# Shaping a minibinder for a DUF5082 helical surface

The most distinctive residue of this site is a glycine near the start of a helix, where the lack of a side chain leaves the backbone accessible. The target is a DUF5082 domain-containing protein from Bacilli, possibly just one domain of it.

Target sequence: MTNEDVIKVIELQREHTRLLGQIEAYNKTLSKVEEARKLFNGLFDETEDKGVYAGITVVENKVINECQQAIKEINKISKEIDTLSGIESNETVTNLEEWKMLNR

Starting 87-residue minibinder: MPSPPPDSPANRARRAALLERKERKAREIRRAAKHQPRSKRRLLVVVLELDSDFIELAISQKADLDEYEAALDAIEAELDALIELAA

A model of the two together, with the target as the first chain:
């Protein structure tokens, strides 16, 4: 791997870790939404009292969308890291064995 | 009008205002909750915690705040409605 490729992998790993932290926070928020919904269900009927559920539903939908986007970005970053790491696996030695495999 | 970029000074000011909004809403709901039956008090507390946690998420994001603030407006309107139902 070149020095530029190593730096890029490090930056991608940092972003990957950041996104995992975001997903953990999203999941904790969704758990609170579910707790709130259970308490609402003990006091209200969602079909008759729809407005009472509206706020937690808006928050839930926003967090689900953010989580889905973060998962997609994580998958993209993981593939990018794999590509850079596989391409540069023999950077510190001669690439003779790799060239032999490509030129069969 | 287009939304400002996520890292703009305007969005940083909006994030600072979210902290003040969080503290103000918390004081309001805690005061109102003291006059409620236990089951409604628990609901108000959980929804307030959700509002507070969601504000912290919004502050931590580099995303544009328009959708976050709309969701906050909705859940805080829900808190206000819950107080009214108990009055």

The binder's second and third helices lay across the site, with its E78 reaching that glycine, G55. All structures and binding effects here are a model's predictions, not measurements. Each variant was compared with the parent, the best design up to that point. Changes always refer to the binder.

## E78I and A81F

This variant was predicted to bind much more weakly. In the parent, E78 lay against the target's F40, V52 and Y53 and hydrogen-bonded to the backbone of G55 and I56, while A81 had no steady partner. Isoleucine cannot make those bonds, a plausible cost, though the variant could not be placed reliably.

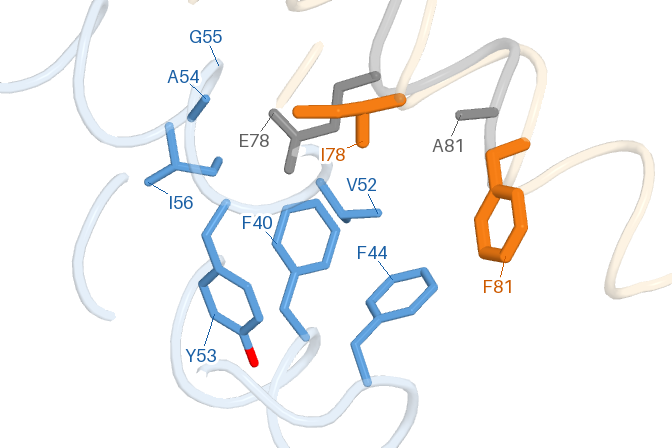
E78I and A81F near target F40, F44 and G55, with old side chains gray, new ones orange and target residues blue. Only one of the repeated predictions is pictured each time, with dashes for its possible hydrogen bonds; a bond that most other predictions lack is treated as absent in the text.

## R42I and E78T

Predicted affinity fell sharply. R42, on helix 2, had rested against the target's L39. Threonine at 78 is polar but probably too short to reach the backbone that glutamate bonded to. The new contacts were uncertain.

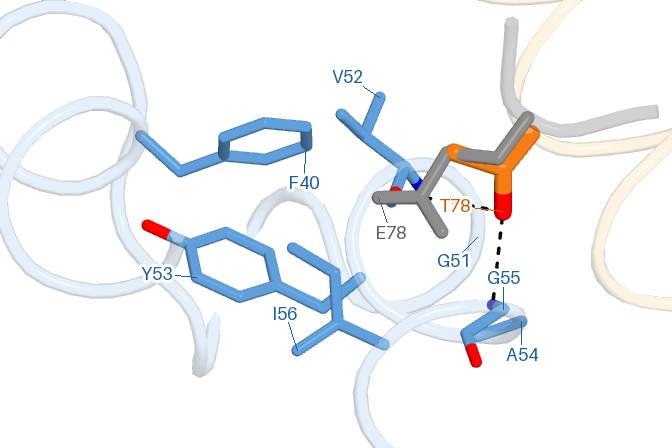
E78T beside target F40, Y53, G55 and I56.

## L50K and E78D

Together these were predicted to weaken binding greatly, and no dependable pose emerged. Lysine put a positive charge where L50 had met the target's K32 and V33, inviting repulsion. Aspartate kept the charge at 78 but shortened its reach.

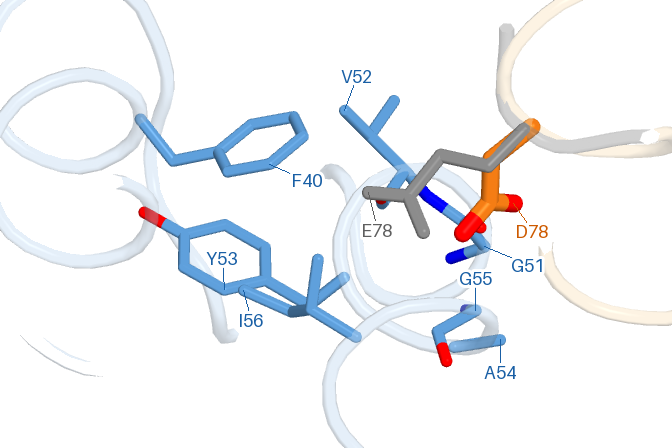
E78D, overlaid on the parent's pose, near target F40, G55 and I56.

## V46F, E49W and F54W

These changes were predicted to diminish binding severely. On helix 2, V46 had fitted against the target's E35, A36 and L39, E49 against K32, and F54 against V59, K62 and V63. The larger rings may have crowded the interface, but their placement was unresolved.

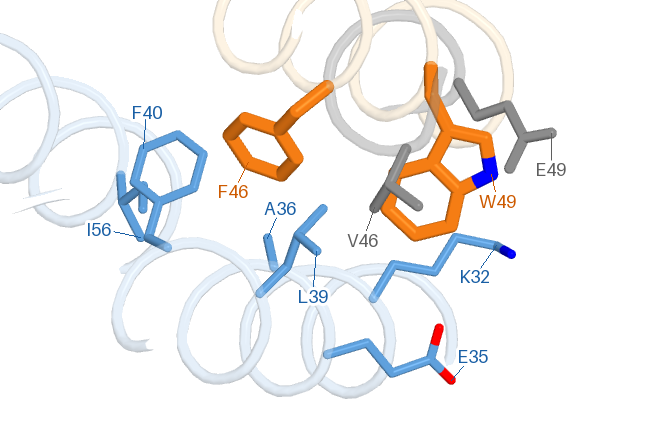
V46F and E49W near target K32, E35, A36 and L39.

## V46S and V47Y

Predicted affinity dropped steeply, leaving the pose in doubt. Serine removed the nonpolar surface that V46 offered the target's A36 and L39. Tyrosine added bulk where V47 had only grazed A36. Either could have hurt.

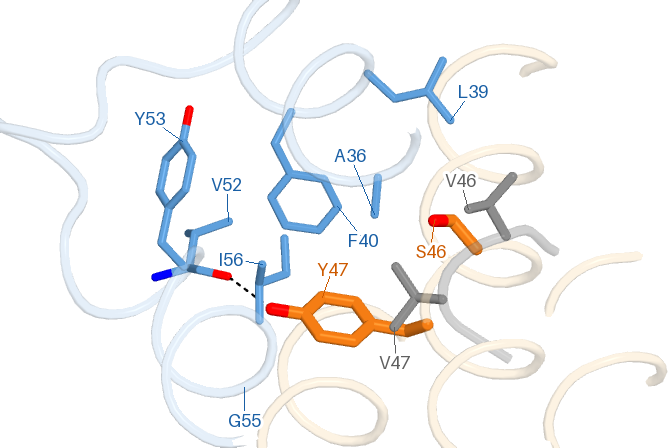
V47Y and V46S near target A36, L39 and F40.

## V46Y and A71Y

The pair was predicted to bind far more weakly. A71, on helix 3, had just brushed the target's V58 and V59. With a large ring on each helix, the binder may have been held off the surface, though no trustworthy pose showed this.

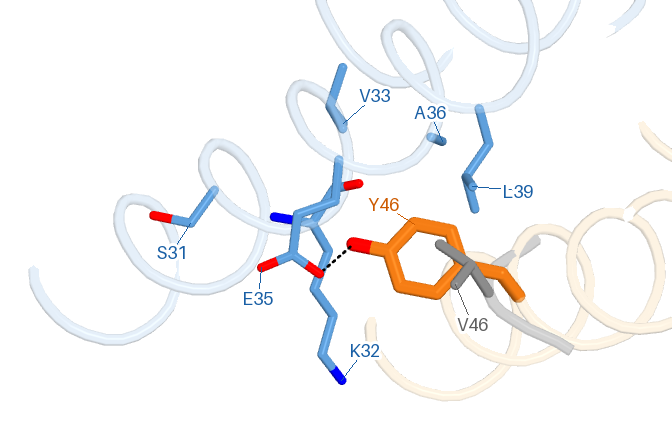
V46Y beside target K32, E35, A36 and L39.

## E49L and L57R

A large fall in predicted affinity followed. Leucine removed an acid beside the target's K32, and arginine put a charge where L57 had touched A25 and Y26. Both made the binder more positive near that lysine, a possible drawback, but the docking was unclear.

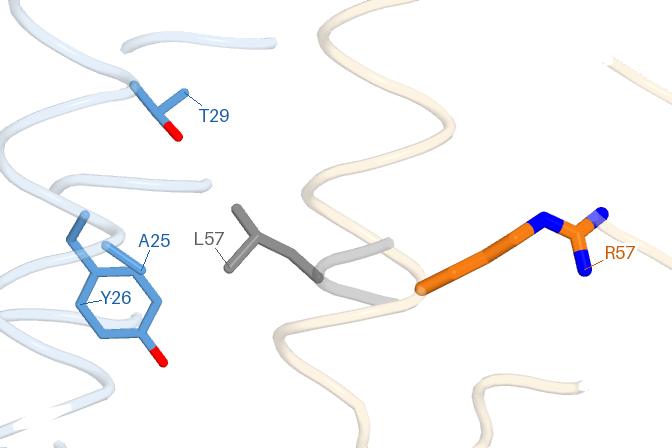
L57R near target A25, Y26 and T29.

## I75N and L85I

This combination was predicted to weaken binding. On helix 3, I75 had covered the target's G55 and V59, and L85 had met F44 and V52. Polar asparagine seemed the poorer match for such nonpolar neighbours, although the uncertain pose could not settle it.

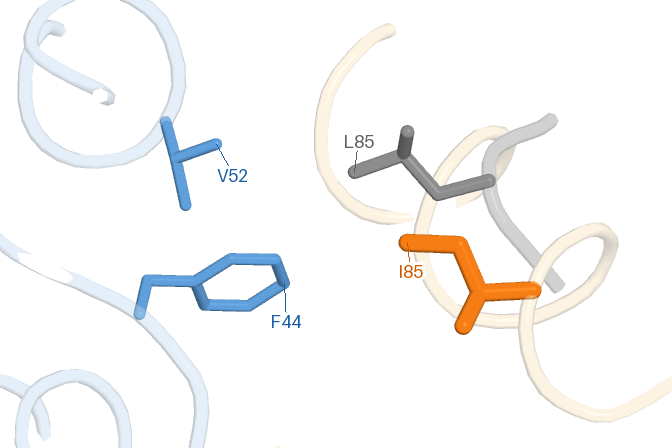
L85I beside target F44 and V52.

## E67D and A71P

Predicted affinity rose, and this variant became the parent. The shorter D67 gave up the salt bridge to the target's K62 and scarcely reached it. P71, however, nestled against V58, V59 and K62, where alanine had made only glancing contact. Proline's compact ring may have added enough packing to outweigh the lost bridge.

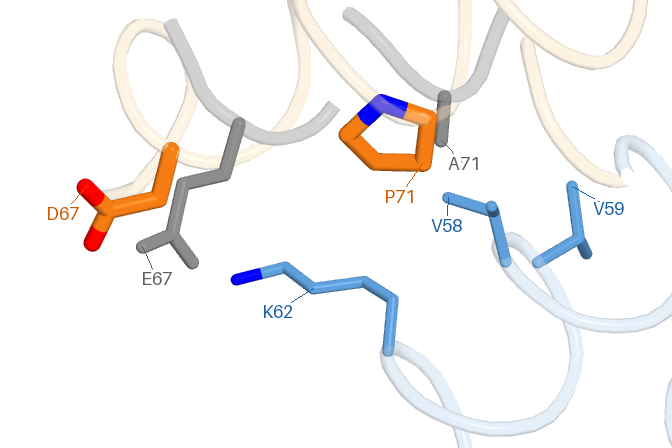
A71P and E67D near target V58, V59 and K62.

## V46I and L57F

These modest enlargements were predicted to diminish binding greatly. Isoleucine added just one carbon at 46, facing the target's E35, A36 and L39, and phenylalanine replaced a leucine lying against Y26 and T29. Helix 2 may have had little spare room, though the new contacts could not be established.

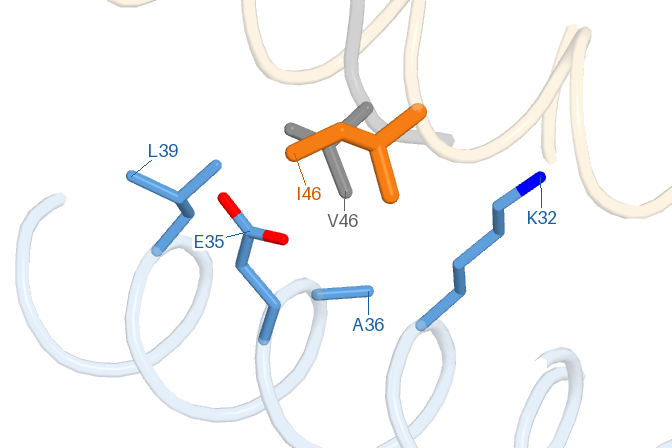
V46I beside target K32, E35, A36 and L39.

## Q61I and D67S

The variant was predicted to bind much more weakly, with no convincing pose. Isoleucine could not keep the hydrogen bond from Q61, in the binder's loop, to the target's Q22. Serine removed a charge that was only loosely in touch with K62. These contacts hardly explained so large a loss.

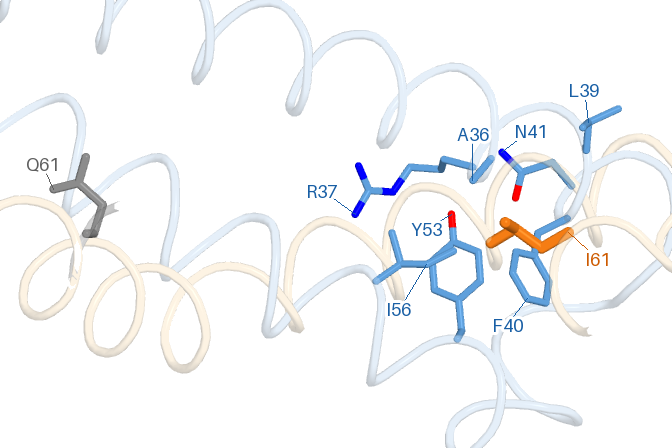
Q61I, overlaid on the parent's pose, with target R37, F40, N41 and Y53.

## Y68W and A81W

These changes were predicted to boost binding greatly, and both were carried forward. W68 lay along the target's K62 and E66, as tyrosine had, but with a broader ring. W81 reached F44 and V52, which alanine had not steadily touched, and the binder's L57 picked up A25. Covering that hydrophobic loop patch was a likely benefit, although neither tryptophan was tried alone.

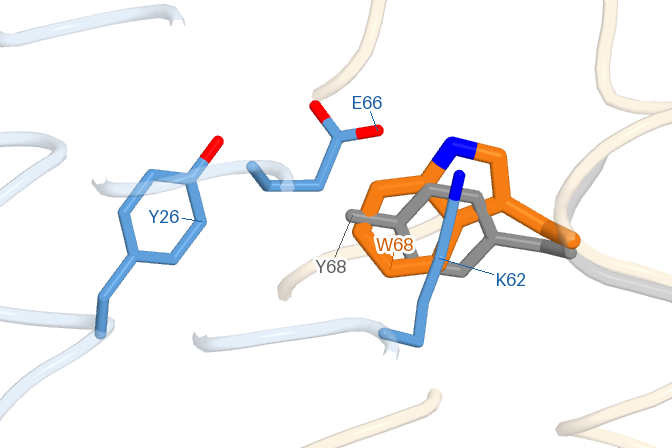
Y68W near target Y26, K62 and E66.

## L43W and V47I

Predicted affinity fell a long way. The binder's L43 had touched the target's L39, F40 and L43, and tryptophan kept the leucines but lost F40. I47 met F40 as valine had, and the binder's D53 gained a salt bridge with K32. The bulky ring may have fitted this hydrophobic cluster less well.

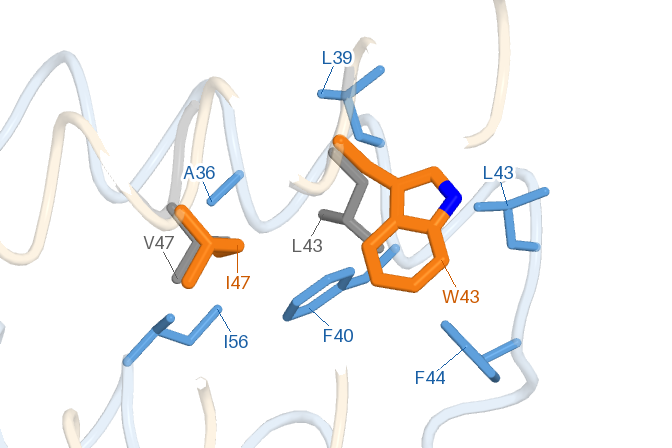
L43W and V47I near target L39, F40 and L43.

## K40F, L50V and L57A

This set was predicted to strengthen binding, and it became the new parent. The binder's F40, like the lysine before it, only skimmed the target's L43. V50 kept K32 and V33 but let go of I56, while A57 lost A25 and T29 and merely brushed Y26.

Elsewhere, the binder's R42 gained a salt bridge to E35, and D53 settled against T29 with a hydrogen bond. The E49 bridge to K32 and a Q61 hydrogen bond to Y26 disappeared. Smaller side chains may have let helix 2 reseat itself, but no single change could be credited.

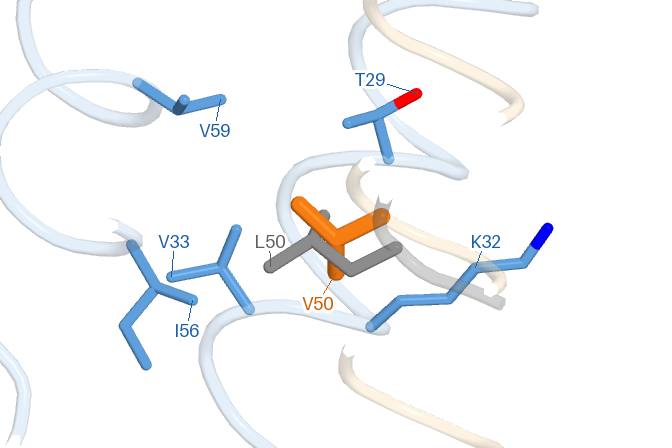
L50V near target K32, V33 and I56.

## V46D and D53N

The pair was predicted to weaken binding drastically, and its pose was unreliable. Aspartate at 46 brought a negative charge toward the target's E35 and nonpolar A36 and L39. D53 had bonded to T29 and K32, and asparagine might keep a hydrogen bond but not the salt bridge.

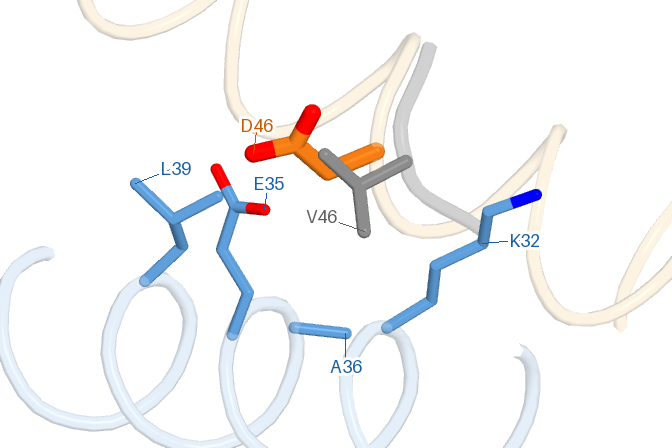
V46D, overlaid on the parent's pose, near target K32, E35, A36 and L39.

## E49Y and W68Y

Predicted affinity fell heavily. Tyrosine replaced the acid beside the target's K32, and position 68 returned to a smaller ring against K62 and E66. Earlier parents had tolerated Y68, which cast some suspicion on E49Y, but the variant could not be positioned with confidence.

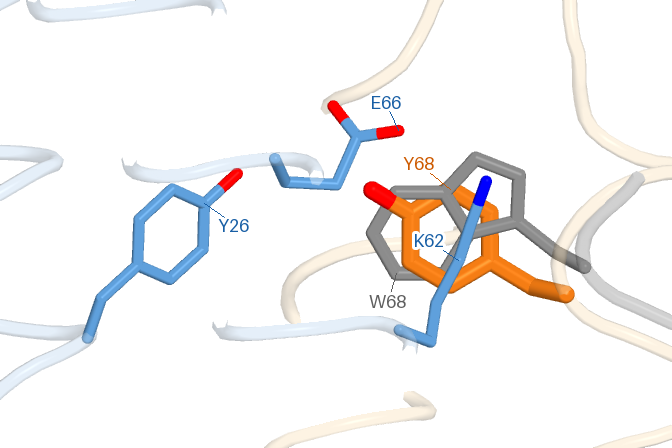
W68Y, overlaid on the parent's pose, near target Y26, K62 and E66.

## L43Y and D53S

This variant was predicted to bind far more weakly. Tyrosine brought bulk and a hydroxyl toward the target's L39, F40 and L43, while serine removed the charge that D53 had paired with K32. With the pose undetermined, either change could have been responsible.

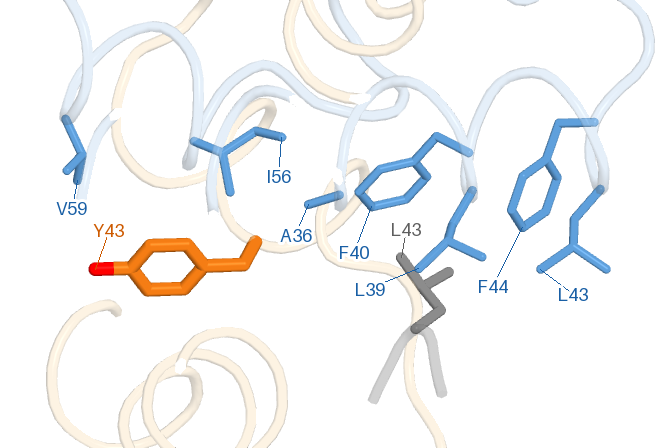
L43Y near target L39, F40 and L43.

## What the target wants from a binder

The best design carried K40F, L50V, L57A, E67D, Y68W, A71P and A81W. It had a confidently modelled interface and was predicted to bind much more tightly than the start.

Final sequence: MPSPPPDSPANRARRAALLERKERKAREIRRAAKHQPRSFRRLLVVVLEVDSDFIEAAISQKADLDDWEAPLDAIEAELDWLIELAA

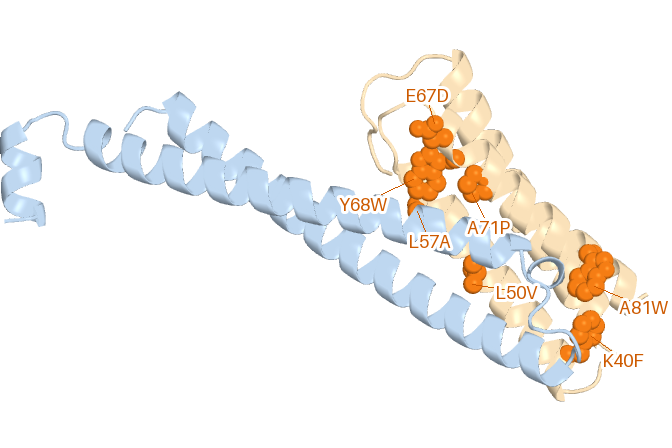
The final complex, with the target pale blue, the binder pale orange and side chains that differ from the start as orange spheres.

Because changes always came in groups, preferences at single positions are inferences. On binder helix 2, the predictions favor modest aliphatic side chains: leucine at 43 against the target's L39 and F40, and valines at 46, 47 and 50 along V33, A36 and F40. Around these, they favor R42 paired with the target's E35, acids at 49 and 53 near K32, and F54 over V59 and V63.

On helix 3, they favor glutamate at 78, long enough to hydrogen-bond to the target's backbone from Y53 to I56. Compact P71 and nonpolar I75 suit V58 and V59. Large rings fit toward the ends, with W68 along K62 and E66, and W81 over F44 and V52, next to L82 and L85.

The predictions argue against shortening E78 or making it nonpolar, removing the acids near the target's K32, enlarging the binder's L43, or replacing V46, where even isoleucine appeared only in a much poorer variant.